Scientist: The target is an RNA-binding protein from Lachnospiraceae, possibly a single domain of it: MIYEMNLNASPFEKIASGSKTFELRLFDAKRRRIDIGDRIVFTNLDNPMKKIAVTVRSLHRYASFEDLFADIPIEKCGNSSTDTPDMAAAGMSKYYTADQIRKYGVLGIEIVITDTSKVLKQLEEQKEAEFDRLFPDGMK

Our starting binder is an antibody Fv, numbered sequentially along each chain: VH: QVQLVQSGAEVKKPGSSVKVSCKVSGGSFSNETLNWVRQAPGQGLEWMGRINLIRGTTNYAQKFQGRVTITADESTSTAYMELSSLRSEDTAVYYCARLGSSLALDIWGQGTMVTVSS VL: DIQMTQSPSSLSASVGDRVTITCQASQDIEKFLNWYQHKPGKAPNLLISDASTLQTGVPSRFSGSGSGTHFTFTISSLQPEDIATYYCQHLDESKSLTFGQGTKLEIK

Modelled complex:
């Protein structure tokens, strides 16, 4: 399965450079569908023509970002090496409320860069197959 | 430090079932993805299926679909593989193995010999 | 499913020889190919991940290379303890984990 996600420019460029190898999300209904070996296409929100494809290498579930940052090196998540794990966890409040974290838990998604043009082509095929399944008589 | 310890050898009759256990020690059981691979005498390695404990989902090789069931018990940190309707060609060593971050099987159990004979 | 074809199926070589085994994927798998050693009576052992990354504790005489559809596994100077069957492996997009058929290595 190929998923699409958006990123701000900074985390996008860190993935592109290889310094960020973990993407962090809530373990919500959408993220529960992601499996090892799936691909993700990230779109740069500041330049939507920029896309990068990755393969999911591993999945790491935790009750909180504090637990996650105690286990996963913060620099692999895109944080400065001069931050502490507690500072990195506190920084996640910009994206997620405490209630959301308690409800869903958190997910570390380990990623590796893969062939973006190949994955984009496969994503188009996936979308066409889904359209054909939903509209078998060719309705547009 | 993750280790996989499997149940002992079994001798089974054709038509019966076998259930092999794989106990995980060290690490975090709920974050593991465990695969089952077998090797029959004179044959290569053959993937049977896996359980992703994070999602609680299973994937089975088409050859074993309908005969294999992979389950887990978090309270005992143990995964199970059950193969039903056994035939003599199911005689093999059965391994459990962890799927690592390289999408490779980086840690293996010691193997469980299952002999199917009348 | 992606098929993995190894060559040769078996080979015999002398201690000190350079040994090369190949693996061919039916589709482009980039660098996402792994190599295992399997000795009789033991569990398989991961030697190389992602085509060329040597696993911790694996002797430096083992190496791998390649990308796309063609991969090589090399033992630079064969040792007696390297008698084994060697397998390549990939996990494809359909979530199937596929091994090559194996290459049995013997010493003359």
């Amino acid at each position: 399965m190929i998923y699409e996600m958006n990123l701000n420019a900074s985390p996008f460029e860190k993935i592109a450079s290889g310094s960020k190898t973990f993407e962090l999300r809530l373990f919500d209904a959408k993220r529960r569908r992601i499996d090892i070996g799936d691909r993700i296409v990230f779109t740069n929100l500041d330049n939507p023509m920029k896309k990068i494809a990755v393969t999911v290498r591993s999945l790491h579930r935790y009750a909180s970002f504090e637990d996650l940052f105690a286990d996963i090196p913060i620099e692999k998540c895109g944080n400065s090496s001069t931050d502490t794990p507690d500072m990195a966890a506190a920084g996640m409040s910009k994206y997620y409320t405490a209630d959301q974290i308690r409800k869903y838990g958190v997910l570390g998604i380990e990623i590796v860069i893969t062939d973006t043009s190949k994955v984009l082509k496969q994503l188009e095929e996936q979308k066409e197959a889904e359209f054909d399944r939903l509209f078998p008589d060719g309705m547009k | 430090q993750v280790q996989l310890v499997q149940s002992g050898a079994e001798v089974k009759k054709p038509g019966s079932s076998v259930k092999v256990s794989c106990k995980v020690s060290g690490g975090s059981f709920s974050n593991e993805t465990l695969n089952w691979v077998r090797q029959a005498p004179g044959q290569g390695l053959e993937w049977m299926g896996r359980i992703n404990l994070i999602r609680g989902t299973t994937n089975y090789a088409q050859k074993f679909q309908g005969r294999v069931t992979i389950t887990a018990d978090e309270s005992t940190s143990t995964a199970y593989m059950e193969l039903s309707s056994l035939r003599s060609e199911d005689t093999a060593v059965y391994y459990c193995a962890r799927l690592g971050s390289s999408l490779a099987l980086d840690i293996w159990g010691q193997g469980t010999m299952v002999t199917v004979s009348s | 499913d992606i098929q993995m074809t190894q060559s040769p199926s078996s080979l015999s070589a002398s201690v000190g020889d350079r040994v090369t085994i190949t693996c061919q994927a039916s589709q482009d798998i980039e660098k996402f190919l792994n190599w295992y050693q399997h000795k009789p009576g033991k569990a398989p052992n991961l030697l190389i991940s992602d085509a060329s990354t040597l696993q911790t504790g694996v002797p430096s005489r083992f190496s791998g290379s390649g990308s796309g559809t063609h991969f090589t596994f090399t033992i630079s100077s064969l040792q007696p303890e390297d008698i084994a069957t060697y397998y390549c492996q990939h996990l494809d997009e359909s979530k199937s984990l596929t091994f090559g058929q194996g290459t049995k290595l013997e010493i003359k």

Where does it sit?

Colleague: Across strands and loops that mix hydrophobic target residues, such as Phe27, Ile36 and Leu59, with charged ones, such as Asp35 and Arg57. All structures and binding effects here are computed and would need confirming by experiment.

Scientist: Is binding preserved, improved or reduced following VH Arg55Asp, VH Ser102Gly and VL Phe32Trp?

Colleague: Greatly reduced, in the prediction. VH Arg55 forms a salt bridge with target Asp35, which aspartate might instead repel. VL Phe32 rests on target Val112, while VH Ser102 hardly participates. No reliable structure emerges, so the cause is uncertain. The start remains our baseline.

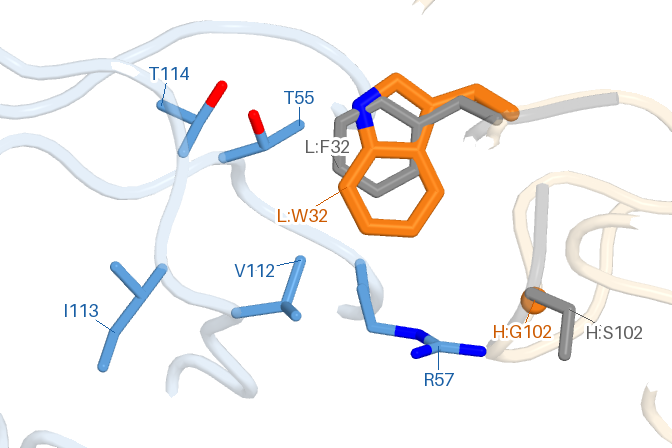
VL Phe32Trp and VH Ser102Gly near target Arg57 and Val112, with old side chains gray, new ones orange and target residues blue. These views use one predicted model apiece and draw its polar contacts as dashes; the text goes by what most predictions agree on, which may be fewer bonds.

Scientist: Would a variant with VH Leu103Tyr, VL Glu30Leu and VL Phe32Lys be preferred over the baseline?

Colleague: No, the baseline is predicted to bind far better. The variant's placement is uncertain, but leucine cannot reproduce VL Glu30's hydrogen bonds to target Thr114 and the Asp115 backbone. The other mutations may disturb packing against target Ile36, Arg57 and Val112.

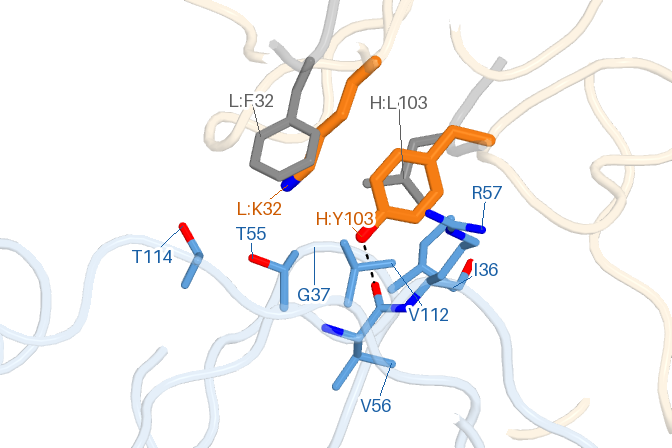
VH Leu103Tyr and VL Phe32Lys beside target Ile36, Arg57 and Val112.

Scientist: So if I introduce VH Ser102Pro and VL Glu30Asp, does binding go down?

Colleague: Yes, predicted binding drops sharply, leaving no dependable structure. Aspartate keeps the charge but may fall short of target Thr114, and proline could distort the VH loop beside target Arg57.

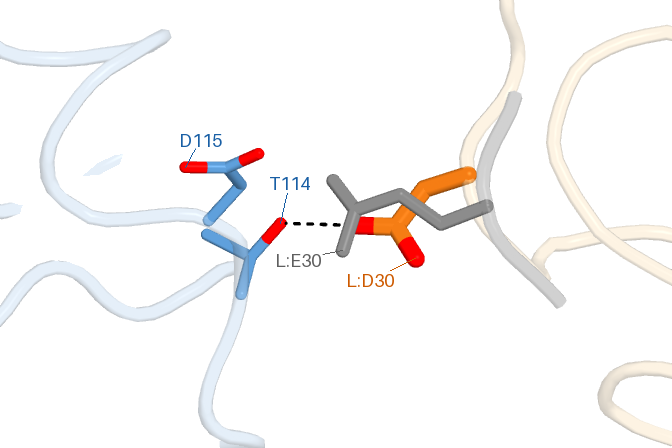
VL Glu30Asp with target Thr114 and Asp115.

Scientist: Are VH Thr33Gln and VH Leu103Phe bad news for binding?

Colleague: No, good news: predicted binding rises greatly, making this the baseline. VH Gln33 keeps threonine's contact with target Ile36. Where leucine meets target Ile36 and Arg57, VH Phe103 spreads over Gly37, Thr55, Val56 and Arg57, suggesting that a broad ring suits these strands. VL Leu91 also reaches target Ile36, though VL Glu93 loses its salt bridge to target Arg39. Neither mutation can take sole credit.

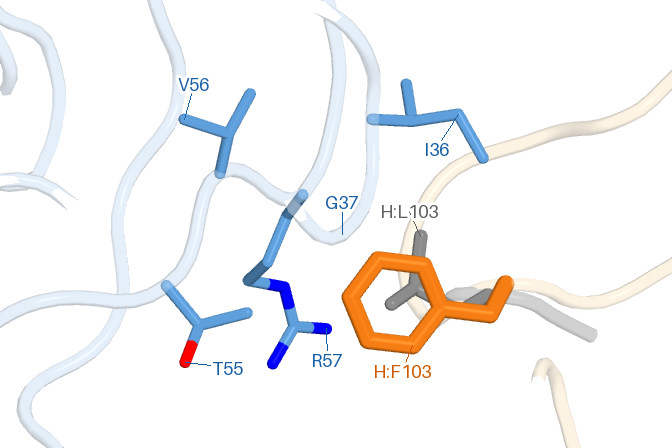
VH Leu103Phe among target Gly37, Thr55, Val56 and Arg57.

Scientist: Is binding lower or higher after VH Ile54Val, VL Glu30Asp and VL Leu91Ile?

Colleague: Much lower, as modelled, with no trustworthy placement. Shortening VH Ile54 could loosen its fit against target Phe27 and Leu59. VL Asp30 may again miss target Thr114, and different branching at VL 91 may fit target Ile36 poorly.

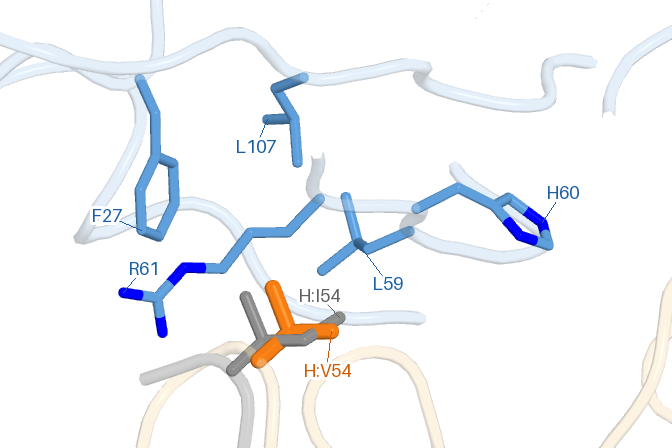
VH Ile54Val near target Phe27 and Leu59.

Scientist: VH Gln33Tyr, VH Phe103Ser and VL Asp50Trp: good idea or bad idea?

Colleague: Bad idea; computed binding falls steeply. Serine hydrogen-bonds to the target Arg57 backbone but gives up the ring's broad packing. VL Trp50 lies against target Arg57 and Val112, sacrificing aspartate's salt bridge to that arginine. VH Tyr33 adds contact with target Leu59, apparently too little to compensate.

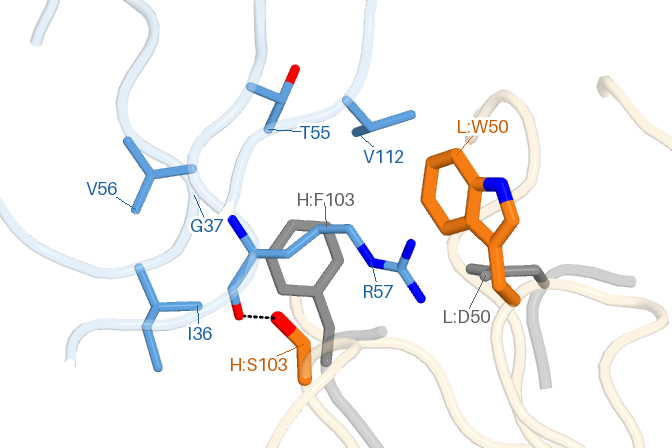
VH Phe103Ser and VL Asp50Trp around target Thr55, Arg57 and Val112.

Scientist: Do VH Ser30Asn, VH Arg55Leu and VL Leu91Tyr preserve, improve or reduce binding?

Colleague: They improve predicted binding, and all three join the baseline. VH Leu55 gives up the salt bridge to target Asp35 but nestles against it, Phe27 and Arg32. VH Arg50 takes over that bridge, which may make the exchange affordable. VL Tyr91 keeps the packing against target Ile36 and adds a hydrogen bond to its backbone. VH 30 has no lasting contact either way.

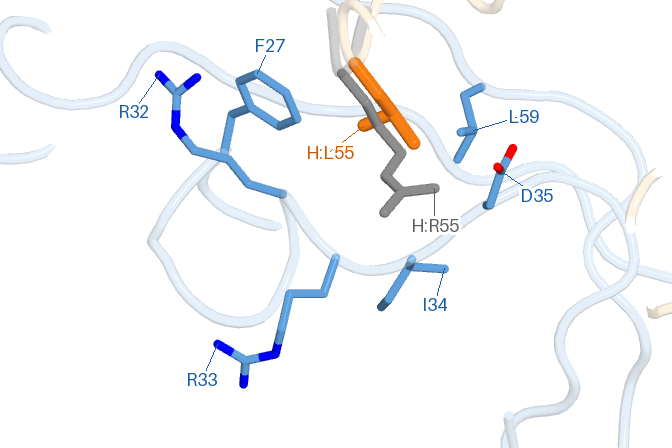
VH Arg55Leu beside target Phe27, Arg32 and Asp35.

Scientist: Would VH Asn31Thr, Ile54Thr and Phe103Leu together beat that baseline?

Colleague: No, the baseline's expected binding is far stronger. VH 31 loses its hydrogen bond to the target Arg61 backbone, VH 54 trades target Phe27 and Leu59 for Arg61, and VH 103 retains only target Arg57. Smaller side chains seem to leave both patches poorly covered.

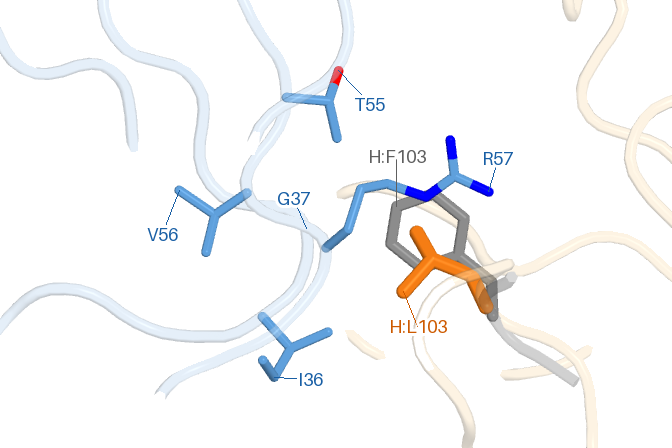
VH Phe103Leu with target Ile36, Thr55, Val56 and Arg57.

Scientist: If I introduce VH Leu55Phe and VL Lys95Thr, does binding go down?

Colleague: Yes, it is predicted to plunge, and the complex is too uncertain to read. Threonine cannot replace VL Lys95's salt bridge to target Asp38, and phenylalanine might crowd leucine's spot beside target Phe27.

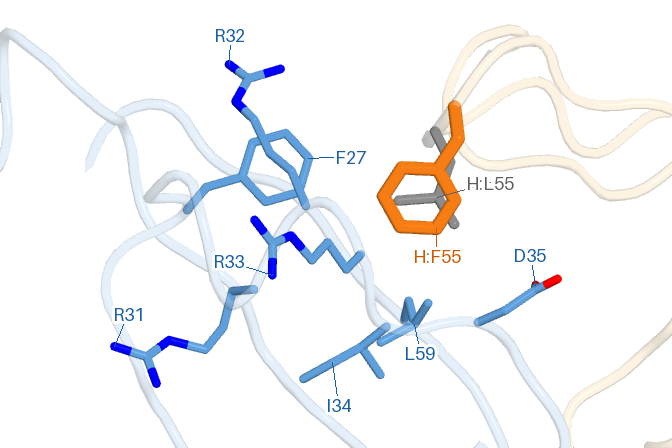
VH Leu55Phe near target Phe27, Arg32 and Asp35.

Scientist: Frankly, are VH Leu55Ser and VL Phe32Glu bad news?

Colleague: Yes, modelled binding suffers badly. Serine only grazes target Arg32, abandoning Phe27 and Asp35, while glutamate loses the ring's contact with target Val112. VL Asp28's backbone bond to target Lys118 also goes. Lost nonpolar packing is a plausible cause.

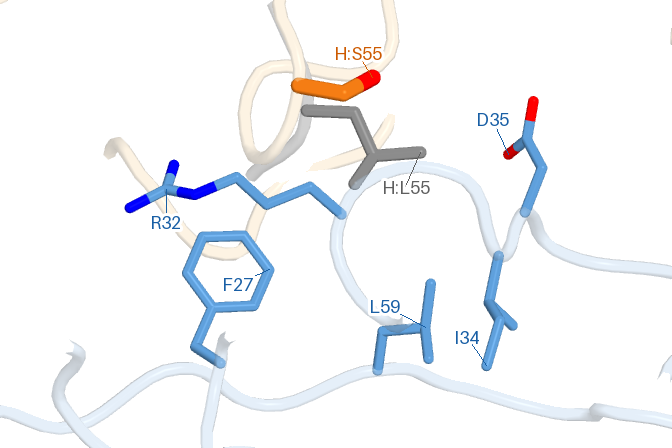
VH Leu55Ser alongside target Phe27, Arg32 and Asp35.

Scientist: Is binding lower or higher after VH Gly100Glu, VL Asp50Gln and VL Tyr91Ile?

Colleague: Far lower, by prediction. Without a credible structure I can only infer why: glutamine lacks the charge that pairs with target Arg57, and isoleucine has no hydroxyl to offer the target Ile36 backbone.

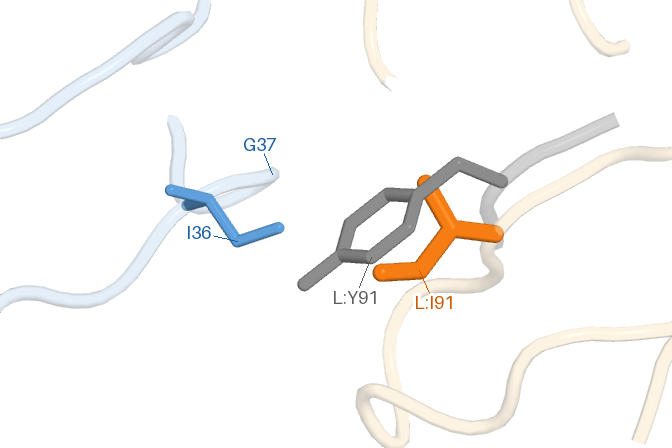
VL Tyr91Ile beside target Ile36 and Gly37.

Scientist: VH Ser102Val with VL Glu30His: good step or bad?

Colleague: Bad; expected affinity drops a long way. Histidine loses glutamate's hydrogen bond and packing with target Thr114, merely brushing Ile113. Hydrogen bonds from VL Asp28 to target Lys118 and VL Lys95 to target Ile36 also disappear. VH 102 stays marginal, which hints at the VL mutation without isolating it.

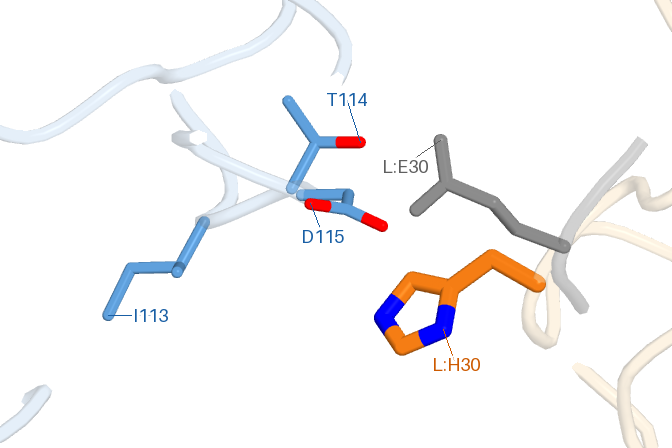
VL Glu30His near target Ile113, Thr114 and Asp115.

Scientist: Is binding preserved, improved or reduced following VH Gly100Glu and VH Ser101Asn?

Colleague: Heavily reduced, as computed. Asparagine keeps serine's backbone hydrogen bond to target Arg57 and adds a bond to target Glu110. Glutamate finds no steady partner, but glycine scarcely touches the target either. The contacts don't explain this loss.

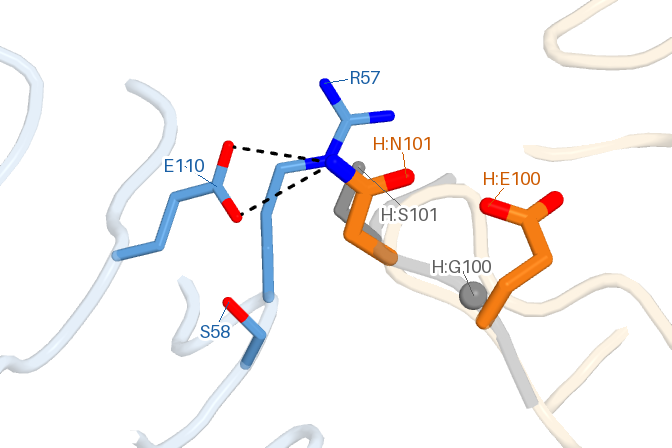
VH Ser101Asn and VH Gly100Glu with target Arg57, Ser58 and Glu110.

Scientist: Would a variant with VH Ile54Leu, VH Ser102Thr and VL Asp92Gly be preferred?

Colleague: Yes, it is predicted to bind better and becomes the baseline. VH Leu54 keeps target Phe27 and Leu59 and also reaches Arg61, perhaps because its branching fits better. VH Thr102 still just skims target Arg57. VL Gly92 comes lightly against target Ile36 and Gly37, where aspartate has no steady contact, and VL Lys95 swaps its hydrogen bond with target Ile36 for packing. The contributions can't be separated.

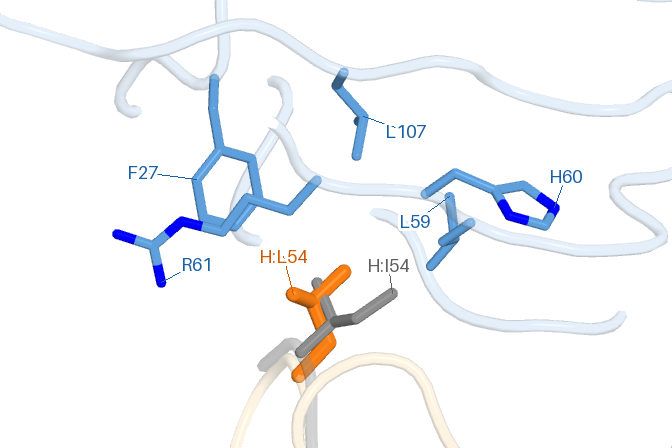
VH Ile54Leu among target Phe27, Leu59 and Arg61.

Scientist: So if I add VH Gln33Asp and VH Ser101Leu, does binding go down?

Colleague: Yes, predicted binding drops, so the baseline stays. Leucine keeps the backbone bond to target Arg57 and gains packing against Glu110. VH Asp33 still meets target Ile36 but brings a negative charge near target Asp35, and that repulsion may outweigh the gains.

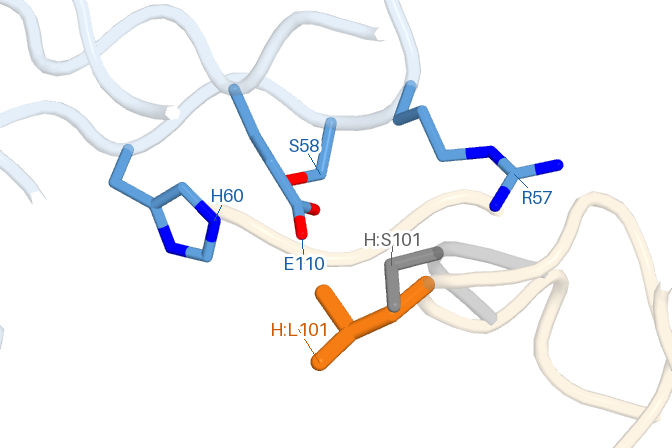
VH Ser101Leu near target Arg57, His60 and Glu110.

Scientist: Which design is best overall?

Colleague: The one carrying VH Ser30Asn, Thr33Gln, Ile54Leu, Arg55Leu, Ser102Thr and Leu103Phe, plus VL Leu91Tyr and Asp92Gly. It is predicted to bind far better than the start, with a confidently modelled interface: VH: QVQLVQSGAEVKKPGSSVKVSCKVSGGSFNNEQLNWVRQAPGQGLEWMGRINLLLGTTNYAQKFQGRVTITADESTSTAYMELSSLRSEDTAVYYCARLGSTFALDIWGQGTMVTVSS VL: DIQMTQSPSSLSASVGDRVTITCQASQDIEKFLNWYQHKPGKAPNLLISDASTLQTGVPSRFSGSGSGTHFTFTISSLQPEDIATYYCQHYGESKSLTFGQGTKLEIK

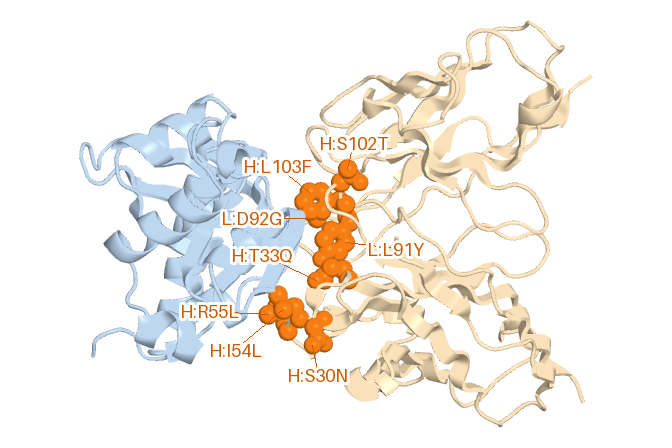
The whole final complex, with the target pale blue, the binder pale orange and side chains that differ from the start as orange spheres.

Scientist: What does this target want from a binder?

Colleague: The predictions favor fitted hydrophobic packing: VH Phe103 across target Ile36 and Thr55 to Arg57, leucines at VH 54 and 55 against target Phe27, VL Phe32 on target Val112, and VL Tyr91 both touching and hydrogen-bonding target Ile36. Around these, they favor polar partners: VH Arg50 for target Asp35, VL Asp50 for target Arg57, VL Lys95 for target Asp38, VL Glu93 for target Arg39, and VL Glu30 for target Thr114.

They argue against small side chains at VH 54, 55 or 103, charges at VL 32, acids near target Asp35, glutamate at VH 100, and replacing VL Glu30, Asp50 or Lys95. Since every step combines mutations, each single-position preference remains an inference.